# Tuning a minibinder against a halobacterial Tat pathway signal protein

A tyrosine ends the target sequence, and side chains from three strands of the starting binder converge on it. The target is a Tat pathway signal protein from Halobacteria, and the 92-residue binder pairs its fourth strand with a target strand while laying its second helix alongside. All structures and binding effects here are computed, not measured.

Target: MSPPLSRRRFLSVYATGGFVSLTGCSTIDRSDESVDGVVWQKKVQVELTQTEGSVLTDILRLQFDRDRDEVFGVFDPEYVDGAINDASVAVSSELHDTLTTEFDRVNYKIKLGPVNDAGDHVHAQAHRTAFNELPLAGHASVEKFWVEETDDLRVGYVRPKETEPPSQPPSTCDISRFNLGANYDRY

Starting binder: MIKLRIRDAGLTEEEWEEIAERLLERSGGQVEEIEAVQYPNFTRLVLFVRSDSGRVVVIRSYPFVPREARFDYILDELLDNYEDFLDFERSR

Backbone model:
């Protein structure tokens, strides 16, 4: 068994953060790459600019624990209305509009990858409709693409090609509630 | 050197120092502070990152994580917080 090589490979994969492009503009798409795996995490992140800097936080973050066959996580009840008790995670256009009115930006993020190698998990953004189609605890085949934000750096996105929800929905364990506003006002 | 502000967040000092070393190395010194506070129903993890355009704060709340999985979970989530910072920088 060669554990040191596994750790080295893990760090290399993790360091790339999913997608890296050395060239291109904001509209270039490399749709020939695909990744298959379990959807381990879905989160809705918001950005807020304040006088002393920026705040990044989640209004919702749900994770799949395969060993327990459970979904767990946190959400802000001010913004997230119902729909958490069955591990469904979908953001309506109305909620999206509310978030983009109240915050500077809304990002939809997922973690996807193989069961036996967490170091090979892809951390990527998705547009809202793609995010809604990706089944937490299920399987998905996704196509990677990049959105050019600057000449030197690209942000990695995924879109679903095929999805398969879990054959049995996982149980929902205690999902903690919190008030997002009370947390970030101190920063 | 990363400043640690830990209040009963369920890992040893040695474990927190290892986490800080990993984040210092990954970030090239951009991560300046980690705050971790245990509340009755959740753990709050805060990552403070220096950017050319100012300070960026990544604030997350986490549910209970059993002791045997806690180090790996917290490390993975804080590294993910730094990756979220990188996405934020790229998208501005």
């Amino acid at each position: 068994m060669s554990p040191p090589l596994s750790r080295r490979r893990f760090l290399s994969v993790y360091a790339t953060g999913g997608f890296v492009s050395l060239t291109g503009c904001s509209t270039i798409d490399r749709s020939d790459e695909s990744v298959d795996g379990v959807v381990w995490q879905k989160k809705v992140q918001v950005e807020l600019t304040q006088t002393e800097g920026s705040v990044l936080t989640d209004i919702l973050r749900l994770q799949f624990d395969r060993d327990r066959d459970e979904v767990f996580g946190v959400f802000d009840p001010e913004y997230v209305d119902g729909a958490i008790n069955d591990a469904s995670v979908a953001v309506s256009s109305e909620l999206h509009d509310t978030l983009t009115t109240e915050f500077d930006r809304v990002n939809y993020k997922i973690k996807l990858g193989p069961v036996n190698d967490a170091g090979d998990h892809v951390h990527a953004q998705a547009h809202r409709t793609a995010f809604n189609e990706l089944p937490l605890a299920g399987h998905a085949s996704v196509e990677k693409f990049w959105v050019e934000e600057t000449d030197d750096l690209r942000v990695g996105y995924v879109r679903p090609k095929e999805t398969e929800p879990p054959s049995q929905p996982p149980s929902t364990c205690d999902i903690s509630r919190f008030n997002l506003g009370a947390n970030y006002d101190r920063y | 050197m990363i400043k640690l502000r830990i209040r009963d967040a369920g890992l040893t000092e040695e474990e927190w120092e290892e986490i800080a070393e990993r984040l210092l190395e990954r970030s090239g010194g951009q991560v300046e502070e980690i705050e971790a506070v245990q509340y009755p129903n959740f753990t709050r993890l805060v990552l403070f990152v220096r950017s050319d355009s100012g300070r960026v704060v990544v604030i997350r709340s986490y549910p209970f994580v059993p002791r045997e999985a806690r180090f790996d979970y917290i490390l993975d989530e804080l590294l993910d917080n730094y990756e979220d910072f990188l996405d934020f920088e790229r998208s501005r």

Each candidate changes the best binder so far, called the template.

## E77R, D84N and R92E

Binder Asp84, on helix 2, forms salt bridges with target Lys43 and Lys109 and a hydrogen bond with Gln45. Binder Glu77 and Glu92 only graze the target. The model says these changes greatly weaken the interface, leaving no reliable pose. Losing acids near target lysines could explain it, but no change is isolated.

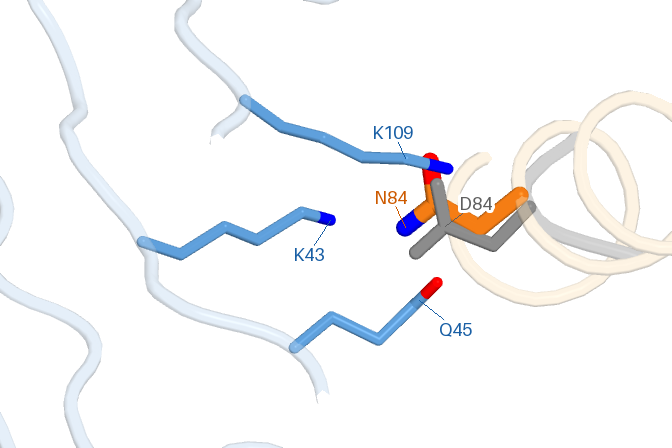
D84N on the earlier pose, with the old side chain gray, the new one orange, and target Lys43, Gln45 and Lys109 blue. Throughout, dashed lines are the polar contacts of just the one model drawn; only those that persist from model to model count as bonds in the text.

## Y62R

Binder Tyr62, on strand 4, rests against target Arg61. There is reason to expect that Y62R makes binding much weaker. No convincing complex emerges, perhaps because the ring is lost and two positive charges meet.

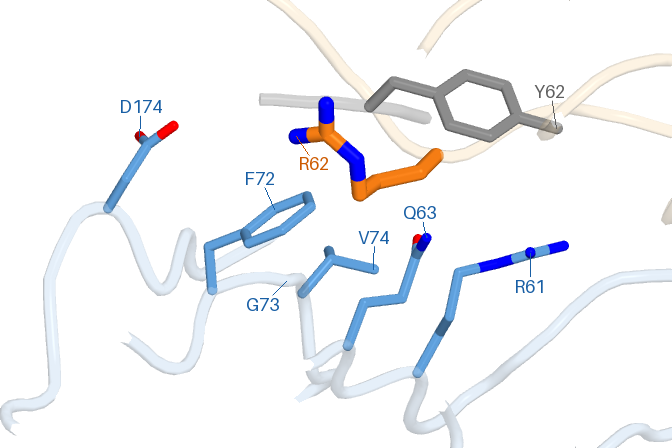
Y62R near target Arg61, Gln63 and Phe72.

## I59M

Binder Ile59, on strand 4, nestles against target Val55, Tyr184 and Tyr187. With I59M, predicted binding weakens. Methionine keeps the backbone hydrogen bonds and touches target Thr57 and Tyr187, but loses Val55 and Tyr184. A compact, branched side chain seems to fit better.

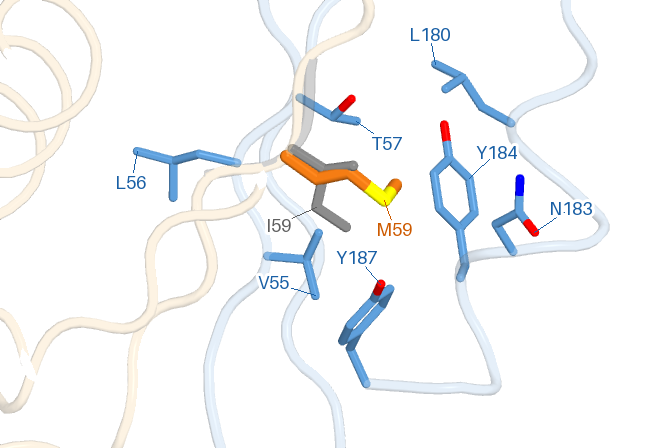
I59M among target Val55, Thr57, Tyr184 and Tyr187.

## V58A, Y62E and F85H

Binder Val58 contacts target Leu56, which binder Phe85 brushes, and binder Tyr62 meets target Arg61. Once these changes are made, the binder is expected to grip more loosely than the template. The new Glu62 forms a salt bridge with target Arg61, but the pose shifts and the strand pairing slips. That slip may outweigh the new charge pair.

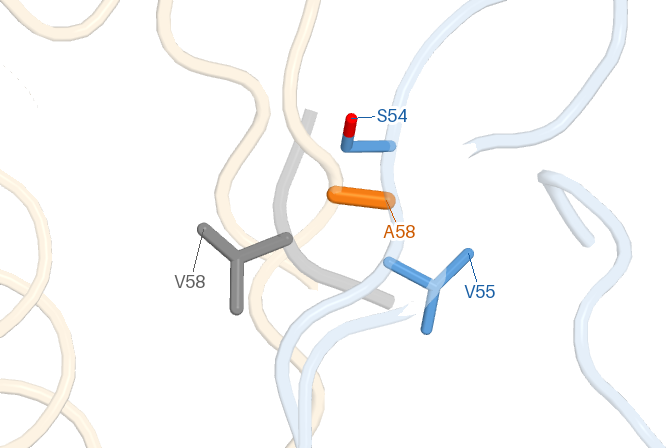
V58A beside target Ser54 and Val55, with the old binder overlaid on the new pose.

## L79I, R90K and S91F

On binder helix 2, Leu79 grazes target Tyr14, Arg90 touches target Val155, and Ser91 hydrogen-bonds to target Arg105. The model says this set weakens the interface. Binder Lys90 moves to target Leu153, and the phenylalanine lies against target Arg105, Gln125, Glu149 and Val155. Its added packing may not repay the lost hydrogen bonds.

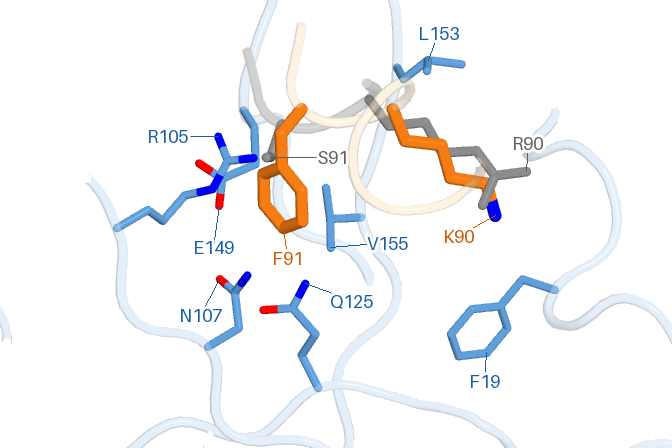
S91F and R90K near target Arg105, Glu149, Leu153 and Val155.

## V57I, Y62E and Y73K

Binder Val57 touches target Tyr187, binder Tyr62 meets target Arg61, and binder Tyr73, on helix 2, contacts target Gln63 and Phe72. There is reason to expect much weaker binding from this candidate. It has no dependable pose, possibly because two aromatic contacts go at once.

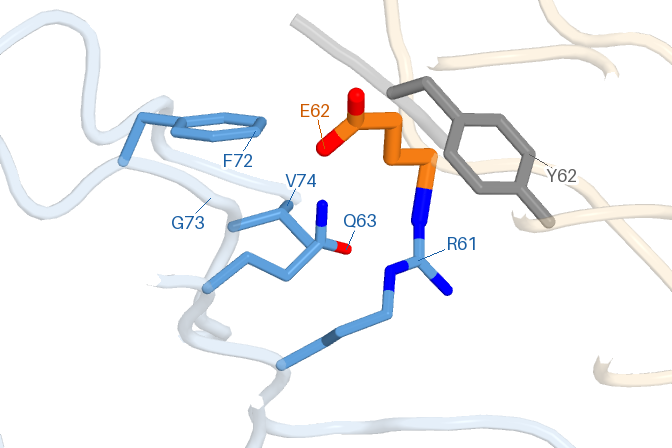
Y62E near target Arg61, Gln63 and Val74.

## V57I

Besides touching target Tyr187, binder Val57 pairs its strand 4 backbone with target Ser54 and Leu56. With V57I alone, predicted binding holds steady, and the template stays. Isoleucine preserves the pairing and adds contact with target Glu52 and Val55. This points to the tyrosine replacements as the previous candidate's likelier problem.

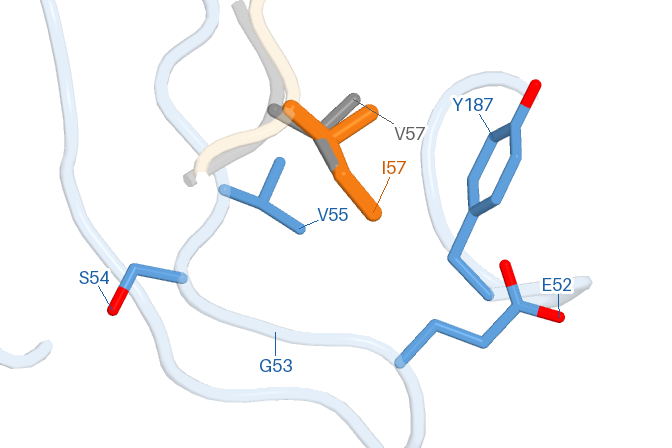
V57I beside target Glu52, Val55 and Tyr187.

## S61R

Binder Ser61, on strand 4, touches target Phe178 and makes a backbone hydrogen bond to target Arg61. Once S61R is made, the binder is predicted to grip more tightly than the template. The arginine keeps those contacts, reaches target Val74, and hydrogen-bonds to target Thr57 and the Asn183 backbone. Its length probably brings in partners that serine cannot reach. This becomes the template.

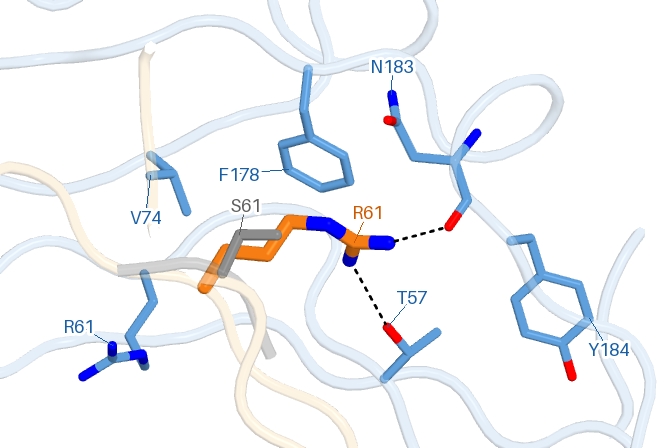
S61R among target Thr57, Val74, Phe178 and Asn183.

## R26E

Binder Arg26, on helix 1, has no lasting target contact. The model says R26E leaves the interface intact. Glutamate finds no partner either, which probably explains the indifference, and the change is not kept.

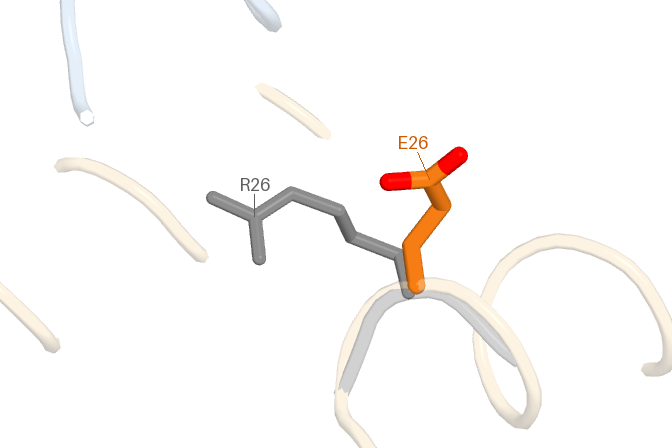
R26E, with the old binder overlaid on the new pose and no target residue close enough to draw.

## R22E, R26E and R60E

Binder Arg22 and Arg26, on helix 1, lack steady contacts, while Arg60, on strand 4, sits near the like charges of target Lys43 and Arg61. There is reason to expect that these changes make binding stronger. Binder Glu60 forms a salt bridge with target Arg61, binder Glu77 gains one with target Lys111, and backbone pairing extends to target Asp58. The helix 1 glutamates only skim the target, so turning repulsion into attraction at position 60 is the likeliest cause. All three enter the template.

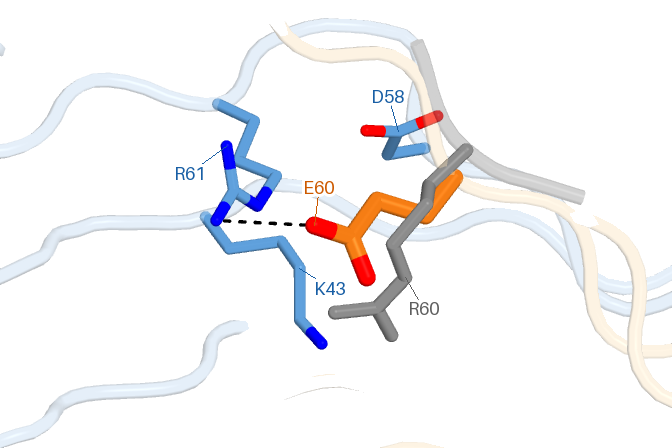
R60E near target Lys43, Asp58 and Arg61.

## E26Q

Binder Glu26 just reaches target Leu11. With E26Q, modelled binding holds steady. Glutamine settles against that leucine, but the contact appears peripheral, and the template keeps glutamate.

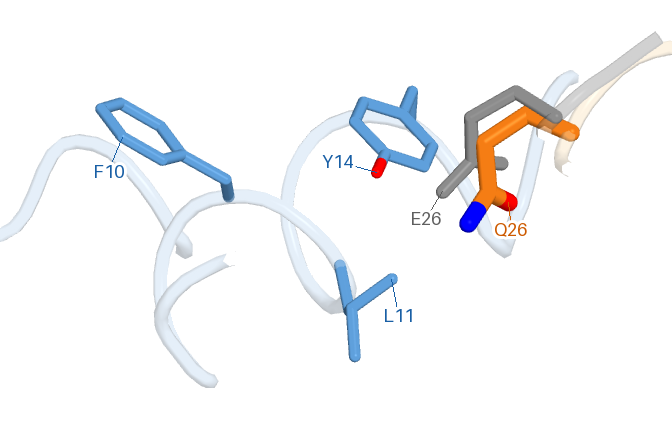
E26Q beside target Phe10, Leu11 and Tyr14.

## E60R

Binder Glu60 pairs with target Arg61, and this candidate restores the original arginine. Once E60R is made, the binder is expected to grip more loosely than the template. The like charges meet again, and both the backbone pairing with target Asp58 and the bridge from binder Glu77 to target Lys111 disappear. This reversal isolates position 60 as a contributor, so glutamate stays.

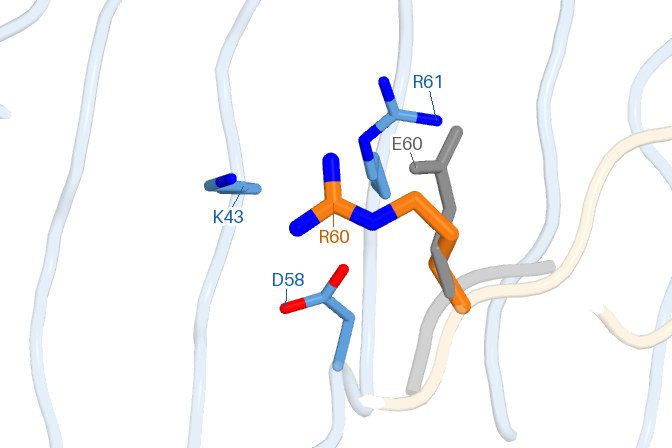
E60R near target Lys43, Asp58 and Arg61.

## E83K

Binder Glu83, on helix 2, touches target Tyr14 and hydrogen-bonds to target His123. The model says E83K leaves the interface about as strong. Lysine loses the tyrosine but bonds to the histidine's backbone, suggesting that either charge can find a partner here. The template is unchanged.

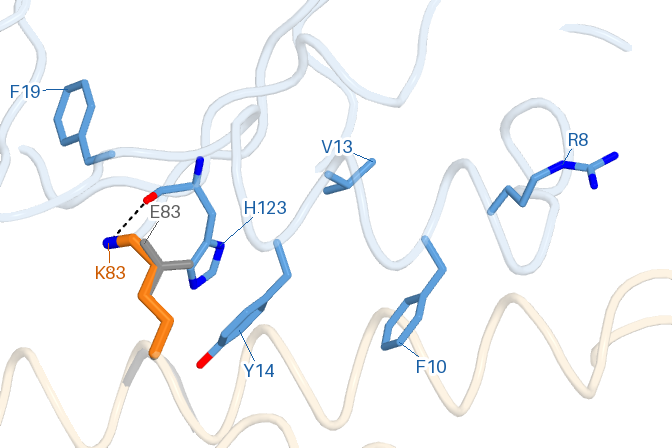
E83K near target Tyr14 and His123.

## I59Y, E60D and R90A

Binder Ile59 contacts target Val55, Thr57 and Tyr187, binder Glu60 bridges to target Arg61, and binder Arg90 touches target Leu153. With these changes, predicted binding weakens. Tyrosine gains target Asn183 but loses Val55 and the backbone pairing with Asp58. Aspartate keeps the salt bridge but sits near the like charge of target Asp58, while alanine retains the leucine contact. Either strand change could be responsible.

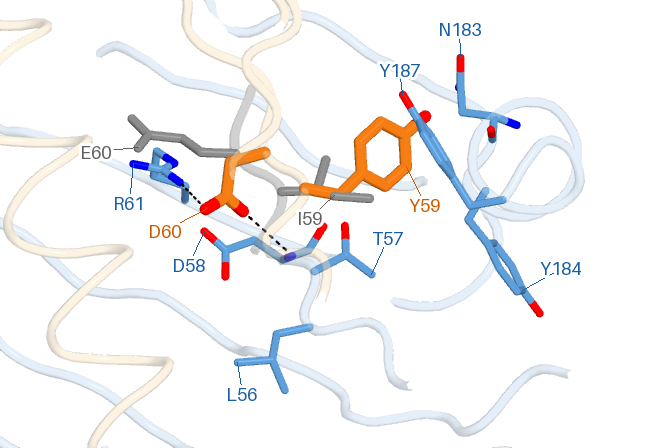
I59Y and E60D near target Asp58, Arg61, Asn183 and Tyr187.

## E26D, V65L and Y73F

Binder Glu26 grazes target Leu11, and binder Val65, in a loop, has no steady partner. Binder Tyr73 touches target Phe72 and hydrogen-bonds to target Arg61. There is reason to expect neither stronger nor weaker binding. The new leucine and phenylalanine both meet target Phe72, so the hydroxyl may be dispensable, or the leucine may compensate. None is carried forward.

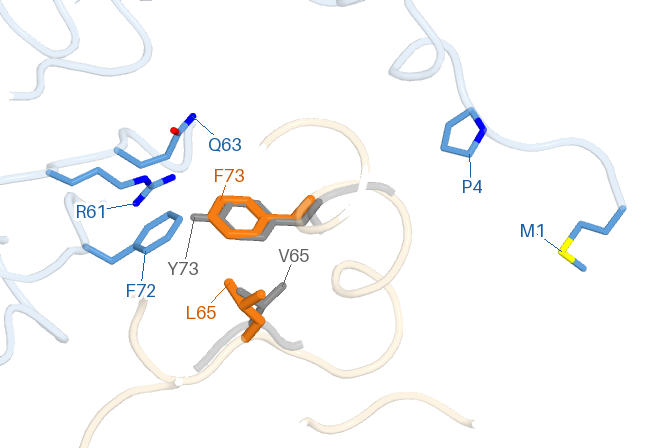
Y73F and V65L near target Arg61, Gln63 and Phe72.

## P63L

Binder Pro63, just past strand 4, lies against target Phe72 and Gly73. Once P63L is made, the binder is predicted to grip far more loosely than the template. Leucine touches target Arg61 instead, the pose moves, and the strands pair in a different register. Proline's rigid ring probably helps hold the alignment.

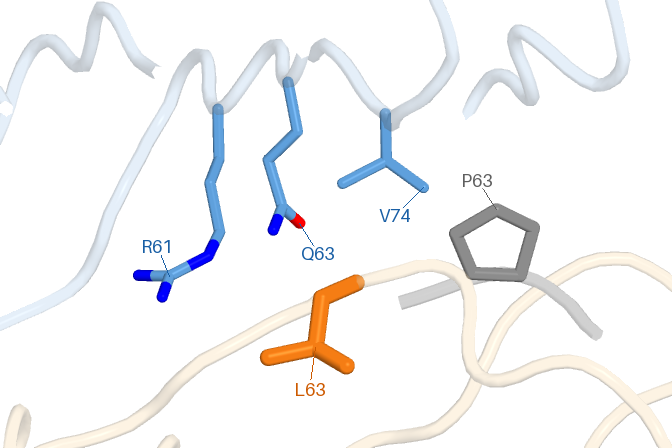
P63L near target Arg61, Gln63 and Val74, with the old binder overlaid on the new pose.

## R44Y, L86K and F88T

Binder Arg44, on strand 3, bonds to target Asn183, Asp185 and Tyr187. On binder helix 2, Leu86 has no steady contact, while Phe88 covers target Glu47, Ser54 and Leu56. The model says this set greatly weakens the interface. The pose shifts, tyrosine keeps only the bond to target Tyr187, and threonine hardly reaches the target. Losing a salt bridge and an aromatic contact together is a plausible cause.

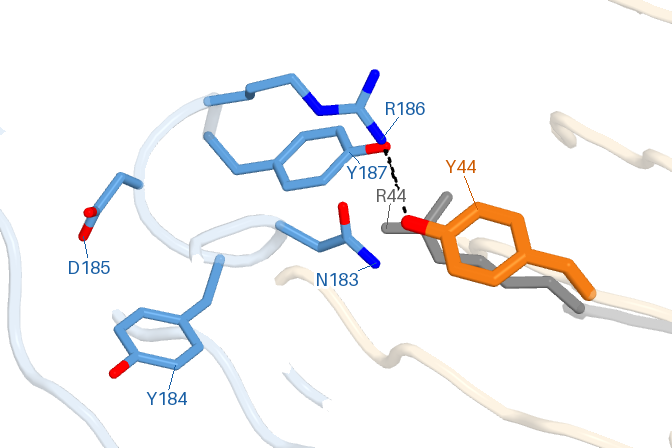
R44Y near target Asn183, Asp185 and Tyr187.

## The resulting design

The best design carries R22E, R26E, R60E and S61R. It is predicted to bind better than the start, with a confidently modelled interface.

Final binder: MIKLRIRDAGLTEEEWEEIAEELLEESGGQVEEIEAVQYPNFTRLVLFVRSDSGRVVVIERYPFVPREARFDYILDELLDNYEDFLDFERSR

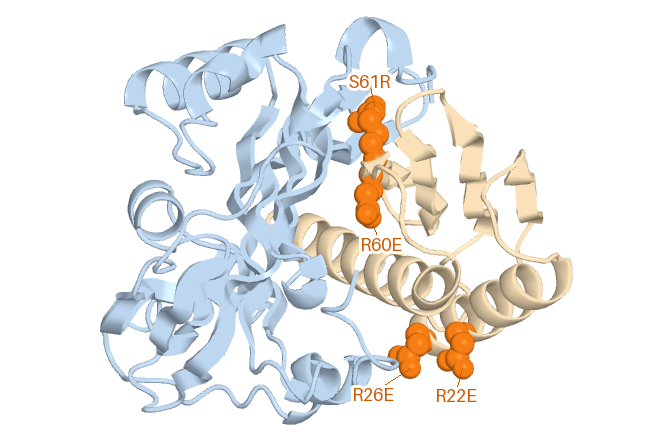
The final complex, with the target pale blue, the binder pale orange and changed side chains as orange spheres.

## What this target wants

The predictions favor a binder strand held in register with target Ser54 through Asp58. It takes valine or isoleucine at 57, isoleucine at 59, glutamate at 60 facing target Arg61, and a far-reaching arginine at 61, followed by Tyr62 and Pro63.

With less certainty, since these changes came in groups, they favor keeping binder Arg44 and Val58, aromatic rings at 73 and 88, acids at 77 and 84 near the target's lysines, and a hydrogen-bonding serine at 91. Binder positions 26 and 83 tolerate either charge.

The changes to avoid are arginine at binder position 60 or 62, methionine at 59, leucine at 63, and others that pull the paired strands out of register.